# Minibinder design against a Clostridiaceae antibiotic biosynthesis monooxygenase

Target, from a Clostridiaceae bacterium (possibly a single domain): MKTIIADFKVMPNKLEQFLSLAKELHSKTLTEEGNVSYIFCKKPDSTYDFAFFEVWHDDLAIEKHNRSEHFTRLIPQMVELCEGEPIVQMYEVYNFEAD

Starting minibinder: RIEVDPDDVVVTGYGDKYYAFYQRPGKPLVLARARKSLAPPGARNLDDPASVEAARRFFAEVIAERLNR

In silico complex, binder last:
């Protein structure tokens, strides 16, 4: 399994537009078979800092997501409402039982 | 030197820009963008398969240069 954290810093006057797009992206991503978890979060001390905390079955699931109609349509619109580019980090789930 | 295969690049348009997405296994997504007016002439019509291929090649070079800095 792969974990992704994608951070967005939203422009102050674009918050309502961003949240509308994020809601649609969230709803449609949850329908993807390869998606294990997709959680939209706000930093507790900021009005404009958000992140998706994502878990995917494998790299193929992530590739399908990145090629999906909802991702390719919605992400450009969301990025245009943000300051800078989204910051994306990836992790693998660690298996402590692998001796 | 990291090489980027154009077939692994997804290209789409929004507003006055093209967007490219590139994912290596185990690495974070790379997002690149360019204004449509500044794209190579052969890459300016995403309804045309030859233009889509040209756009993929263009962004593959852009992404490769970023990854090799």
């Amino acid at each position: 399994m792969k974990t992704i954290i994608a951070d967005f810093k939203v422009m102050p006057n674009k918050l309502e537009q961003f949240l509308s797009l994020a809601k649609e992206l969230h709803s449609k991503t949850l329908t993807e078979e390869g998606n294990v978890s997709y959680i939209f979060c706000k930093k507790p001390d900021s009005t404009y800092d958000f992140a998706f905390f994502e878990v995917w079955h494998d790299d193929l699931a992530i590739e399908k997501h990145n090629r999906s109609e909802h991702f390719t349509r919605l992400i450009p619109q969301m990025v245009e409402l943000c300051e800078g580019e989204p910051i994306v980090q990836m992790y693998e789930v660690y298996n402590f039982e692998a001796d | 030197r990291i090489e980027v295969d154009p077939d692994d690049v997804v290209v789409t348009g929004y507003g006055d820009k093209y967007y490219a997405f590139y994912q290596r296994p185990g690495k974070p997504l790379v997002l690149a963008r360019a204004r449509k007016s500044l794209a190579p002439p052969g890459a300016r019509n995403l309804d045309d398969p030859a233009s889509v291929e040209a756009a993929r090649r263009f962004f593959a070079e852009v992404i490769a240069e970023r990854l090799n800095r």

The site is largely helical, running from target Asp59 to Glu80 and mixing charged residues with nonpolar Phe71, Ile75, Pro76 and Val79. Target loop residue Glu85 and strand residues Lys2, Val88 and Met90 complete it. The binder faces it mainly with three strands and their loops.

All structures and effects here are model predictions, untested by experiment. Each round modifies the current lead, initially the starting minibinder, and is compared with it.

## Round 1: Lys17Arg and Lys27Gly

Binder Lys17, on strand 2, forms a salt bridge with target Glu80, while loop residue Lys27 grazes target Met90. The changes are predicted to make the binder less potent, and both are dropped.

No reliable bound structure emerges. Arginine keeps the charge but alters its geometry, and glycine may loosen the loop; either could be responsible.

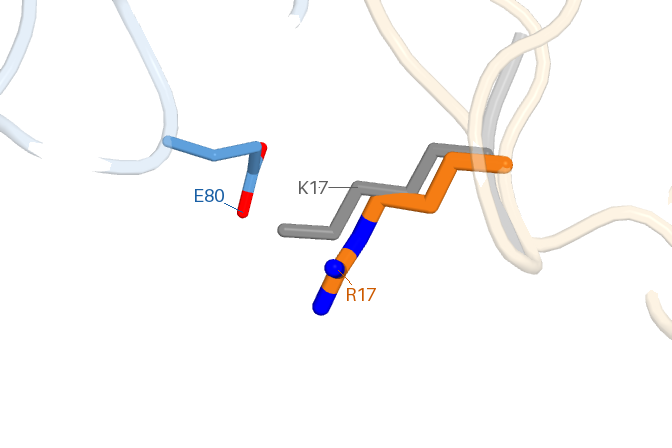
Lys17Arg beside target Glu80, with the old side chain gray, the new one orange and target residues blue. The close-ups each come from a single predicted structure, whose polar contacts are dashed; the description keeps to bonds found in a majority of the models.

## Round 2: Gly26Asn

Binder Gly26, in a loop, makes a backbone hydrogen bond to target Asp59. Predicted affinity improves greatly, and this variant becomes the current lead.

Asn26 keeps that bond and adds one to target Lys2. The gain likely comes from placing a small polar side chain within reach of an unused partner.

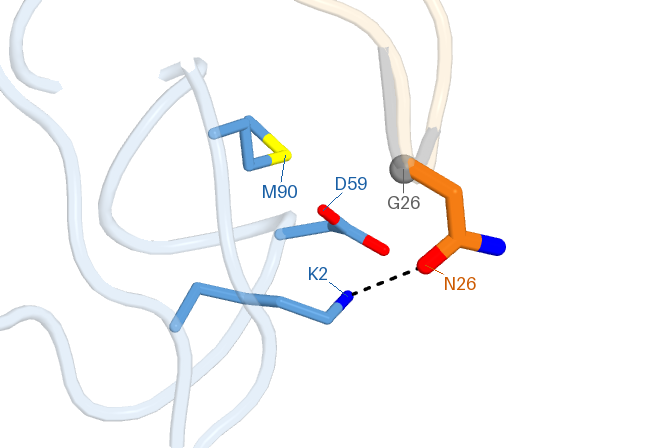
Gly26Asn with target Lys2, Asp59 and Met90.

## Round 3: Asn26Gly and Arg44Ser

Binder Asn26 bonds to target Lys2 and Asp59, whereas loop residue Arg44 has no lasting target contact. The variant is expected to bind far less avidly, so the lead stands.

Gly26 retains only the Asp59 bond, and Ser44 makes no steady contact. Given round 2, losing the Lys2 bond probably explains the drop, though Arg44Ser may contribute.

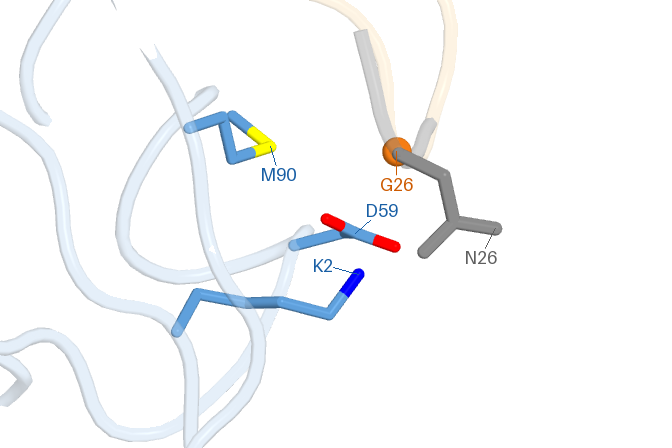
Asn26Gly with target Lys2, Asp59 and Met90.

## Round 4: Leu29Glu and Leu31Ala

Binder loop residue Leu29 rests against target Phe71, and Leu31 on strand 3 brushes target Ile75, Val79 and Glu85. Modelled potency falls sharply, and neither change is kept.

The binder has no convincing placement. Glutamate would put a charge against an aromatic face and alanine would remove nonpolar bulk, but their effects cannot be separated.

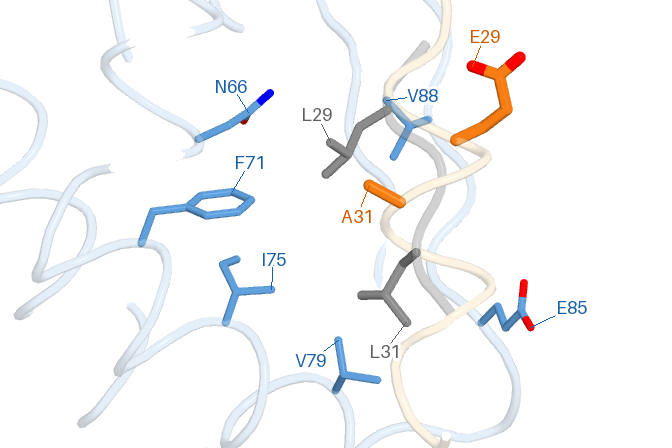
Leu29Glu and Leu31Ala with target Asn66, Phe71, Ile75, Val79, Glu85 and Val88.

## Round 5: Pro25Asn and Leu31Tyr

Binder Pro25, in a loop, lightly touches target Asp59, and Leu31 skims target Ile75, Val79 and Glu85. Predicted affinity is much reduced, and the pair is discarded.

Tyr31 lies against target Val79, Glu85 and Pro86, while Asn25 has no steady partner. Binder Arg24 gains a salt bridge to target Glu63 but nears the like-charged target Arg67. Binder Asn26 loses its bond to target Asp59, and binder Leu29 leaves target Phe71. Losing proline's rigidity or adding tyrosine's bulk may have shifted the loop.

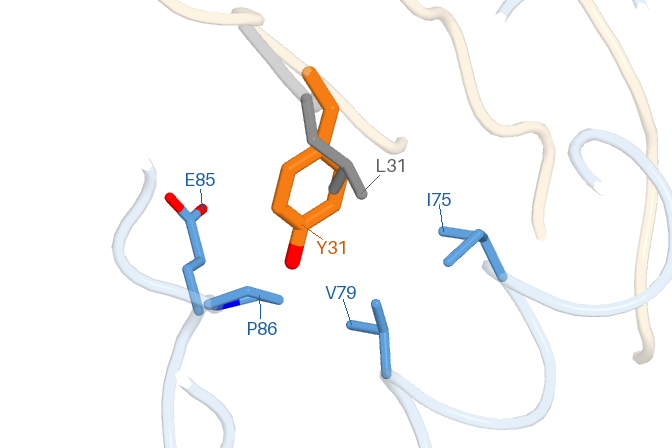
Leu31Tyr with target Ile75, Val79, Glu85 and Pro86.

## Round 6: Tyr14Trp and Phe21Ile

Binder Tyr14, on strand 1, covers target Pro76, Gln77 and Glu80. Phe21, on strand 2, covers target Phe71, Thr72, Ile75 and Pro76. Far less avid binding is predicted, leaving the lead in place.

No dependable complex results. Tryptophan may be too large, or isoleucine too short to span the nonpolar patch.

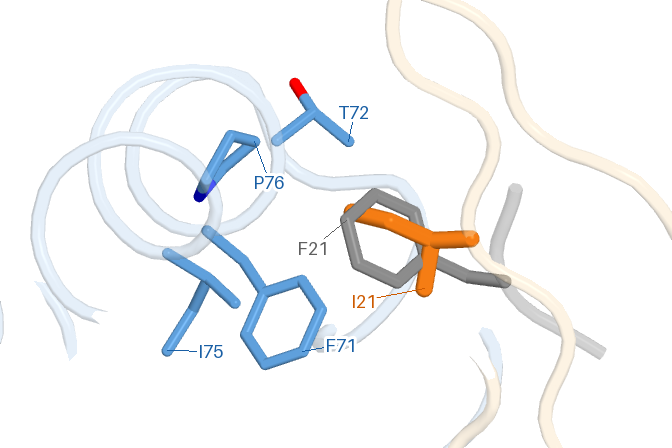
Phe21Ile with target Phe71, Thr72, Ile75 and Pro76.

## Round 7: Leu31Phe

Binder Leu31 makes only glancing contact with target Ile75, Val79 and Glu85. The change leaves predicted potency about equal and is not adopted.

Phe31 sits more firmly on target Val79 and Glu85, apparently to no net benefit. A ring fits here, so the round 5 loss more likely involves Pro25Asn or the tyrosine hydroxyl.

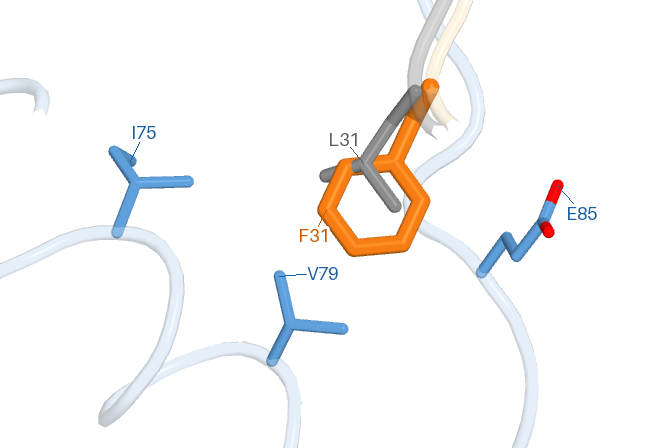
Leu31Phe with target Ile75, Val79 and Glu85.

## Round 8: Tyr14Met

Binder Tyr14 lies across target Pro76, Gln77 and Glu80. Computed affinity is reduced, so tyrosine stays.

Met14 touches the same residues, and binder Leu31 now leans on target Val79, so the contacts alone do not explain the loss. A flat, rigid ring may suit this surface better than a flexible chain.

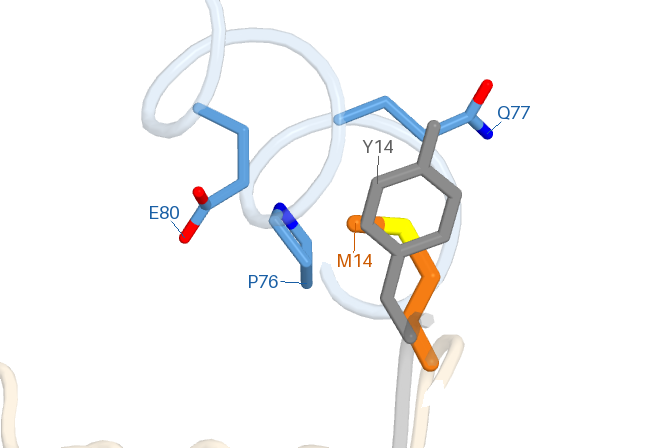
Tyr14Met with target Pro76, Gln77 and Glu80.

## Round 9: Tyr14Ile and Lys27Asn

Binder Tyr14 meets target Pro76, Gln77 and Glu80, and Lys27 just reaches target Met90. The variant is expected to bind much less avidly and is set aside.

Its bound position is uncertain. Isoleucine may lack tyrosine's reach and flat face, though Lys27Asn could also matter.

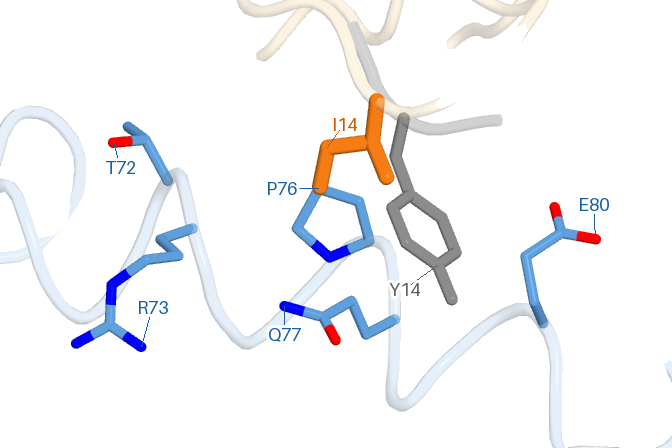
Tyr14Ile with target Thr72, Arg73, Pro76, Gln77 and Glu80.

## Round 10: Thr12Asn and Lys17His

Binder Thr12, on strand 1, grazes target Thr72 and Pro76, and Lys17 pairs with target Glu80. These changes are predicted to make the binder far less potent, and neither carries forward.

No trustworthy binding mode appears. Histidine, shorter and mostly neutral, probably cannot sustain the salt bridge, and asparagine favors strands less than threonine does.

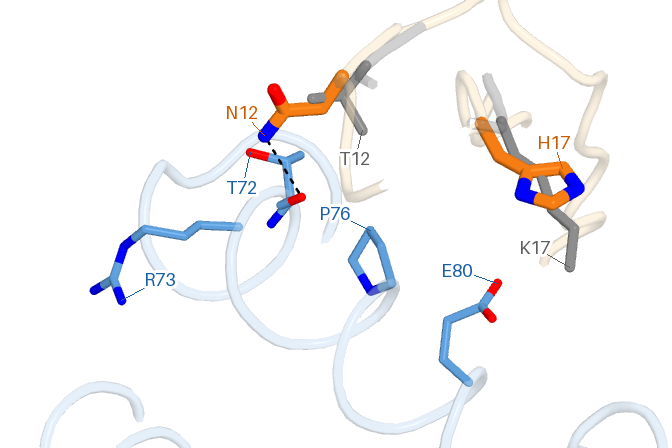
Thr12Asn and Lys17His with target Thr72, Arg73, Pro76 and Glu80.

## Round 11: Asp7Leu and Arg33Tyr

Binder loop residue Asp7 hydrogen-bonds through its backbone to target Arg67, and Arg33 on strand 3 forms a salt bridge with target Glu80. Predicted affinity declines, so the lead is retained.

Leu7 keeps the backbone bond, Tyr33 only brushes target Glu85, and binder Leu31 settles on target Val79. The missing salt bridge is the likeliest cause, although neither change is tested alone.

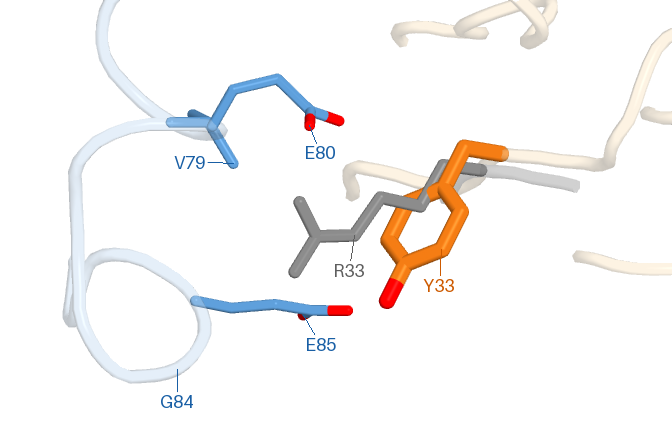
Arg33Tyr with target Val79, Glu80, Gly84 and Glu85.

## Round 12: Tyr19Ile and Pro25Tyr

Binder Tyr19, on strand 2, rests on target Pro76 and Glu80 and hydrogen-bonds to the latter. Pro25 skims target Asp59. Modelled binding is far less avid, and both changes are dropped.

The complex cannot be placed reliably. Isoleucine lacks tyrosine's ring and hydroxyl, and replacing proline may also unsettle the loop.

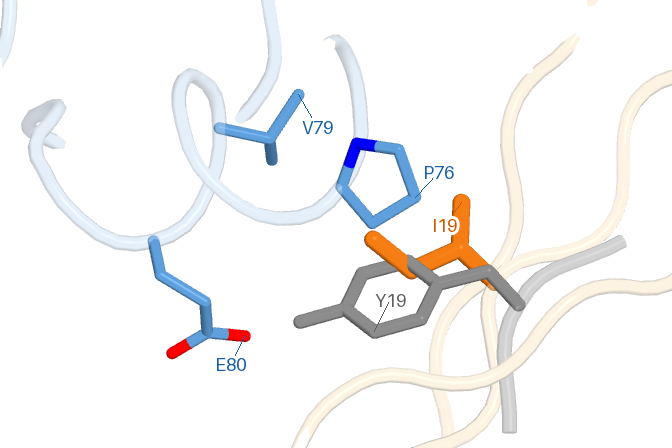
Tyr19Ile with target Pro76, Val79 and Glu80.

## Round 13: Arg35Leu and Leu38Glu

Binder Arg35 on strand 3 and Leu38 in the following loop have no lasting target contacts. The pair is predicted to make the binder more potent, and the variant becomes the current lead.

Neither new residue engages the target, so contacts offer no explanation. An effect on the binder's own fold is possible.

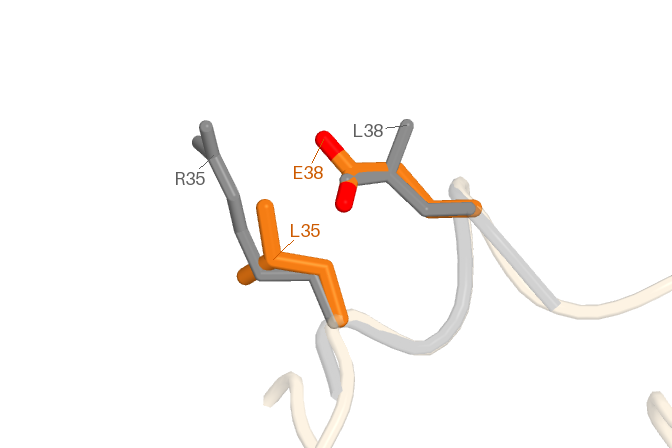
Arg35Leu and Leu38Glu, with no target residue near enough to draw.

## Round 14: Gly13Pro and Lys36Leu

Neither binder Gly13 on strand 1 nor loop residue Lys36 steadily touches the target. Predicted affinity is essentially unchanged, and the pair is not adopted.

Both positions stay off the interface. Binder Tyr19 and Leu31 gain contact with target Val79 and Glu85 respectively, while binder Phe21 leaves target Thr72. These shifts may cancel out.

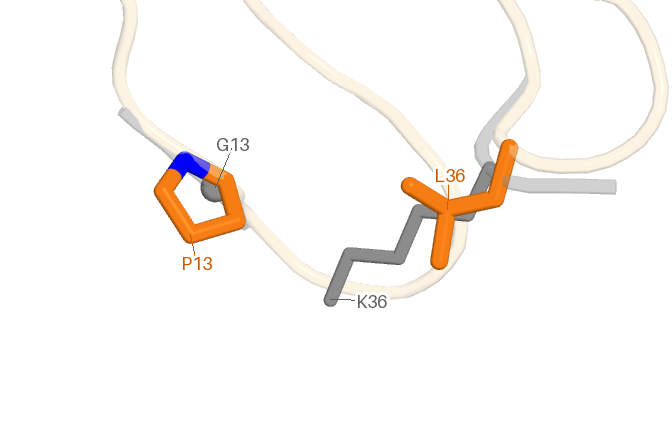
Gly13Pro and Lys36Leu, with no target residue near enough to draw.

## Round 15: Tyr18Leu and Lys36Leu

Binder Tyr18 on strand 2, like Lys36, has no steady target partner. The variant is expected to bind more avidly and becomes the current lead.

Neither leucine holds a target contact, and binder Phe21 loses its contact with target Thr72, so the interface does not explain the gain. Comparison with round 14 points toward Tyr18Leu, unless Gly13Pro masked a benefit of Lys36Leu.

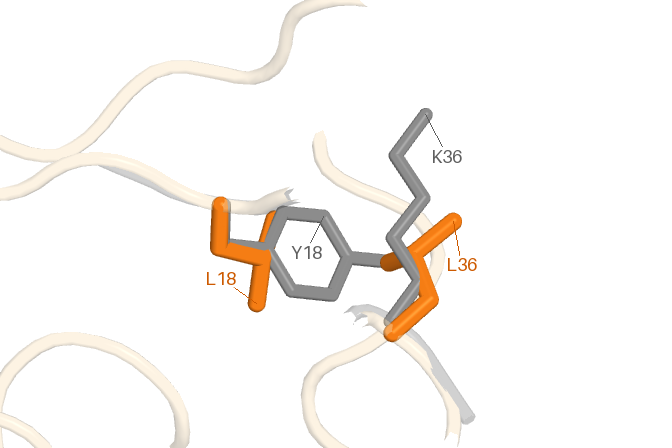
Tyr18Leu and Lys36Leu, with no target residue near enough to draw.

## Round 16: Lys17Gln and Pro25Asp

Binder Lys17 lies against target Glu80 in a salt bridge, and Pro25 grazes target Asp59. Computed potency drops steeply, so the lead stands.

Gln17 offers Glu80 only a neutral hydrogen bond, Asp25 finds no steady partner, and binder Gln23 leaves target Ile62. Weaker charge pairing and a disturbed loop may both contribute.

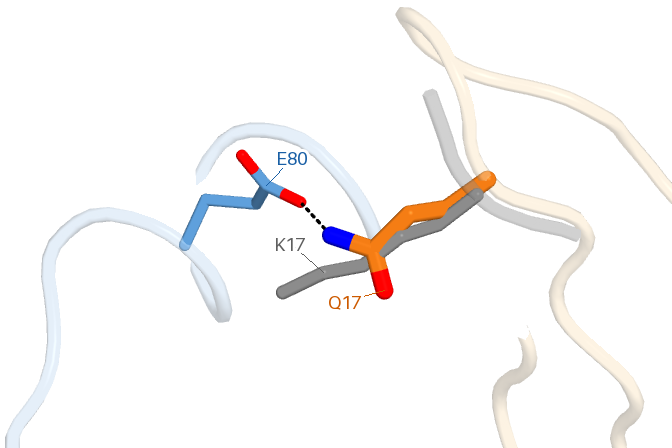
Lys17Gln beside target Glu80.

## Round 17: Lys17Glu

Binder Lys17 again starts in its salt bridge with target Glu80. Predicted affinity is greatly reduced, and lysine stays.

Glu17 puts a negative charge beside Glu80, likely turning attraction into repulsion. Made alone, this change shows that the position matters in the model.

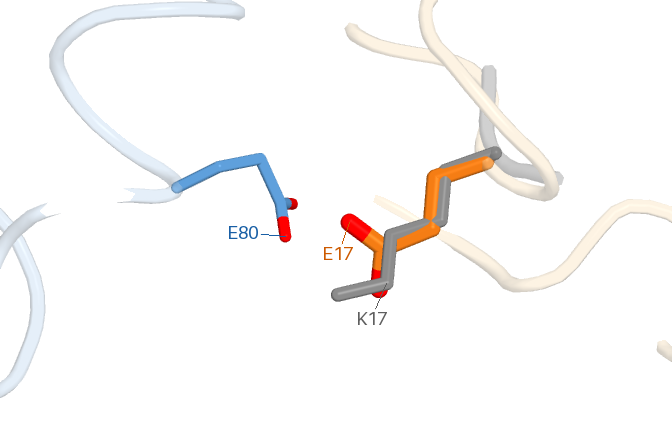
Lys17Glu beside target Glu80.

## The resulting design

The best design overall comes from round 15: RIEVDPDDVVVTGYGDKLYAFYQRPNKPLVLARALLSEAPPGARNLDDPASVEAARRFFAEVIAERLNR

It carries Tyr18Leu, Gly26Asn, Arg35Leu, Lys36Leu and Leu38Glu. Its interface is modelled with confidence, and it is predicted to bind far better than the starting minibinder.

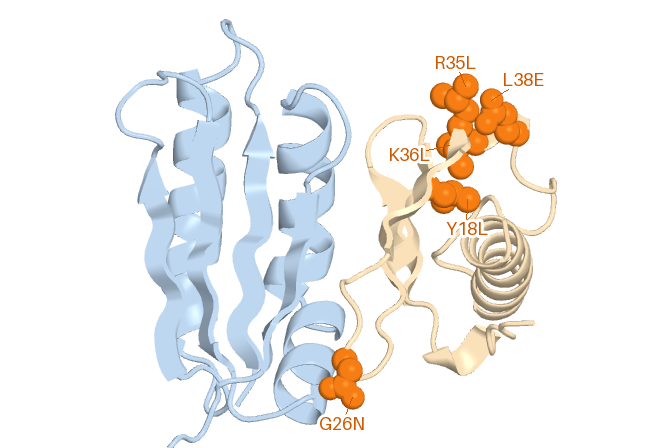
The final complex, with the target pale blue, the binder pale orange and side chains that differ from the start as orange spheres.

## What this target wants

The predictions favor surrounding target Glu80 with positive charges and a hydrogen-bond donor: binder Lys17, Arg33 and Tyr19. They also favor a small polar side chain, binder Asn26, reaching target Lys2.

Along the target's Phe71 to Gln77 stretch, they favor the rings of binder Tyr14, Tyr19 and Phe21, with binder Leu29 against target Phe71. Binder position 31 accepts leucine or phenylalanine. Away from the interface, the leucines at binder positions 18, 35 and 36 and Glu38 are favored in combination, for unclear reasons.

The clearest things to avoid are a negative charge at binder position 17, glycine at 26 and methionine at 14. Replacing binder Tyr19, Phe21, Pro25, Lys27, Leu29 or Arg33 also looks risky in the predictions, though that evidence comes only from paired changes.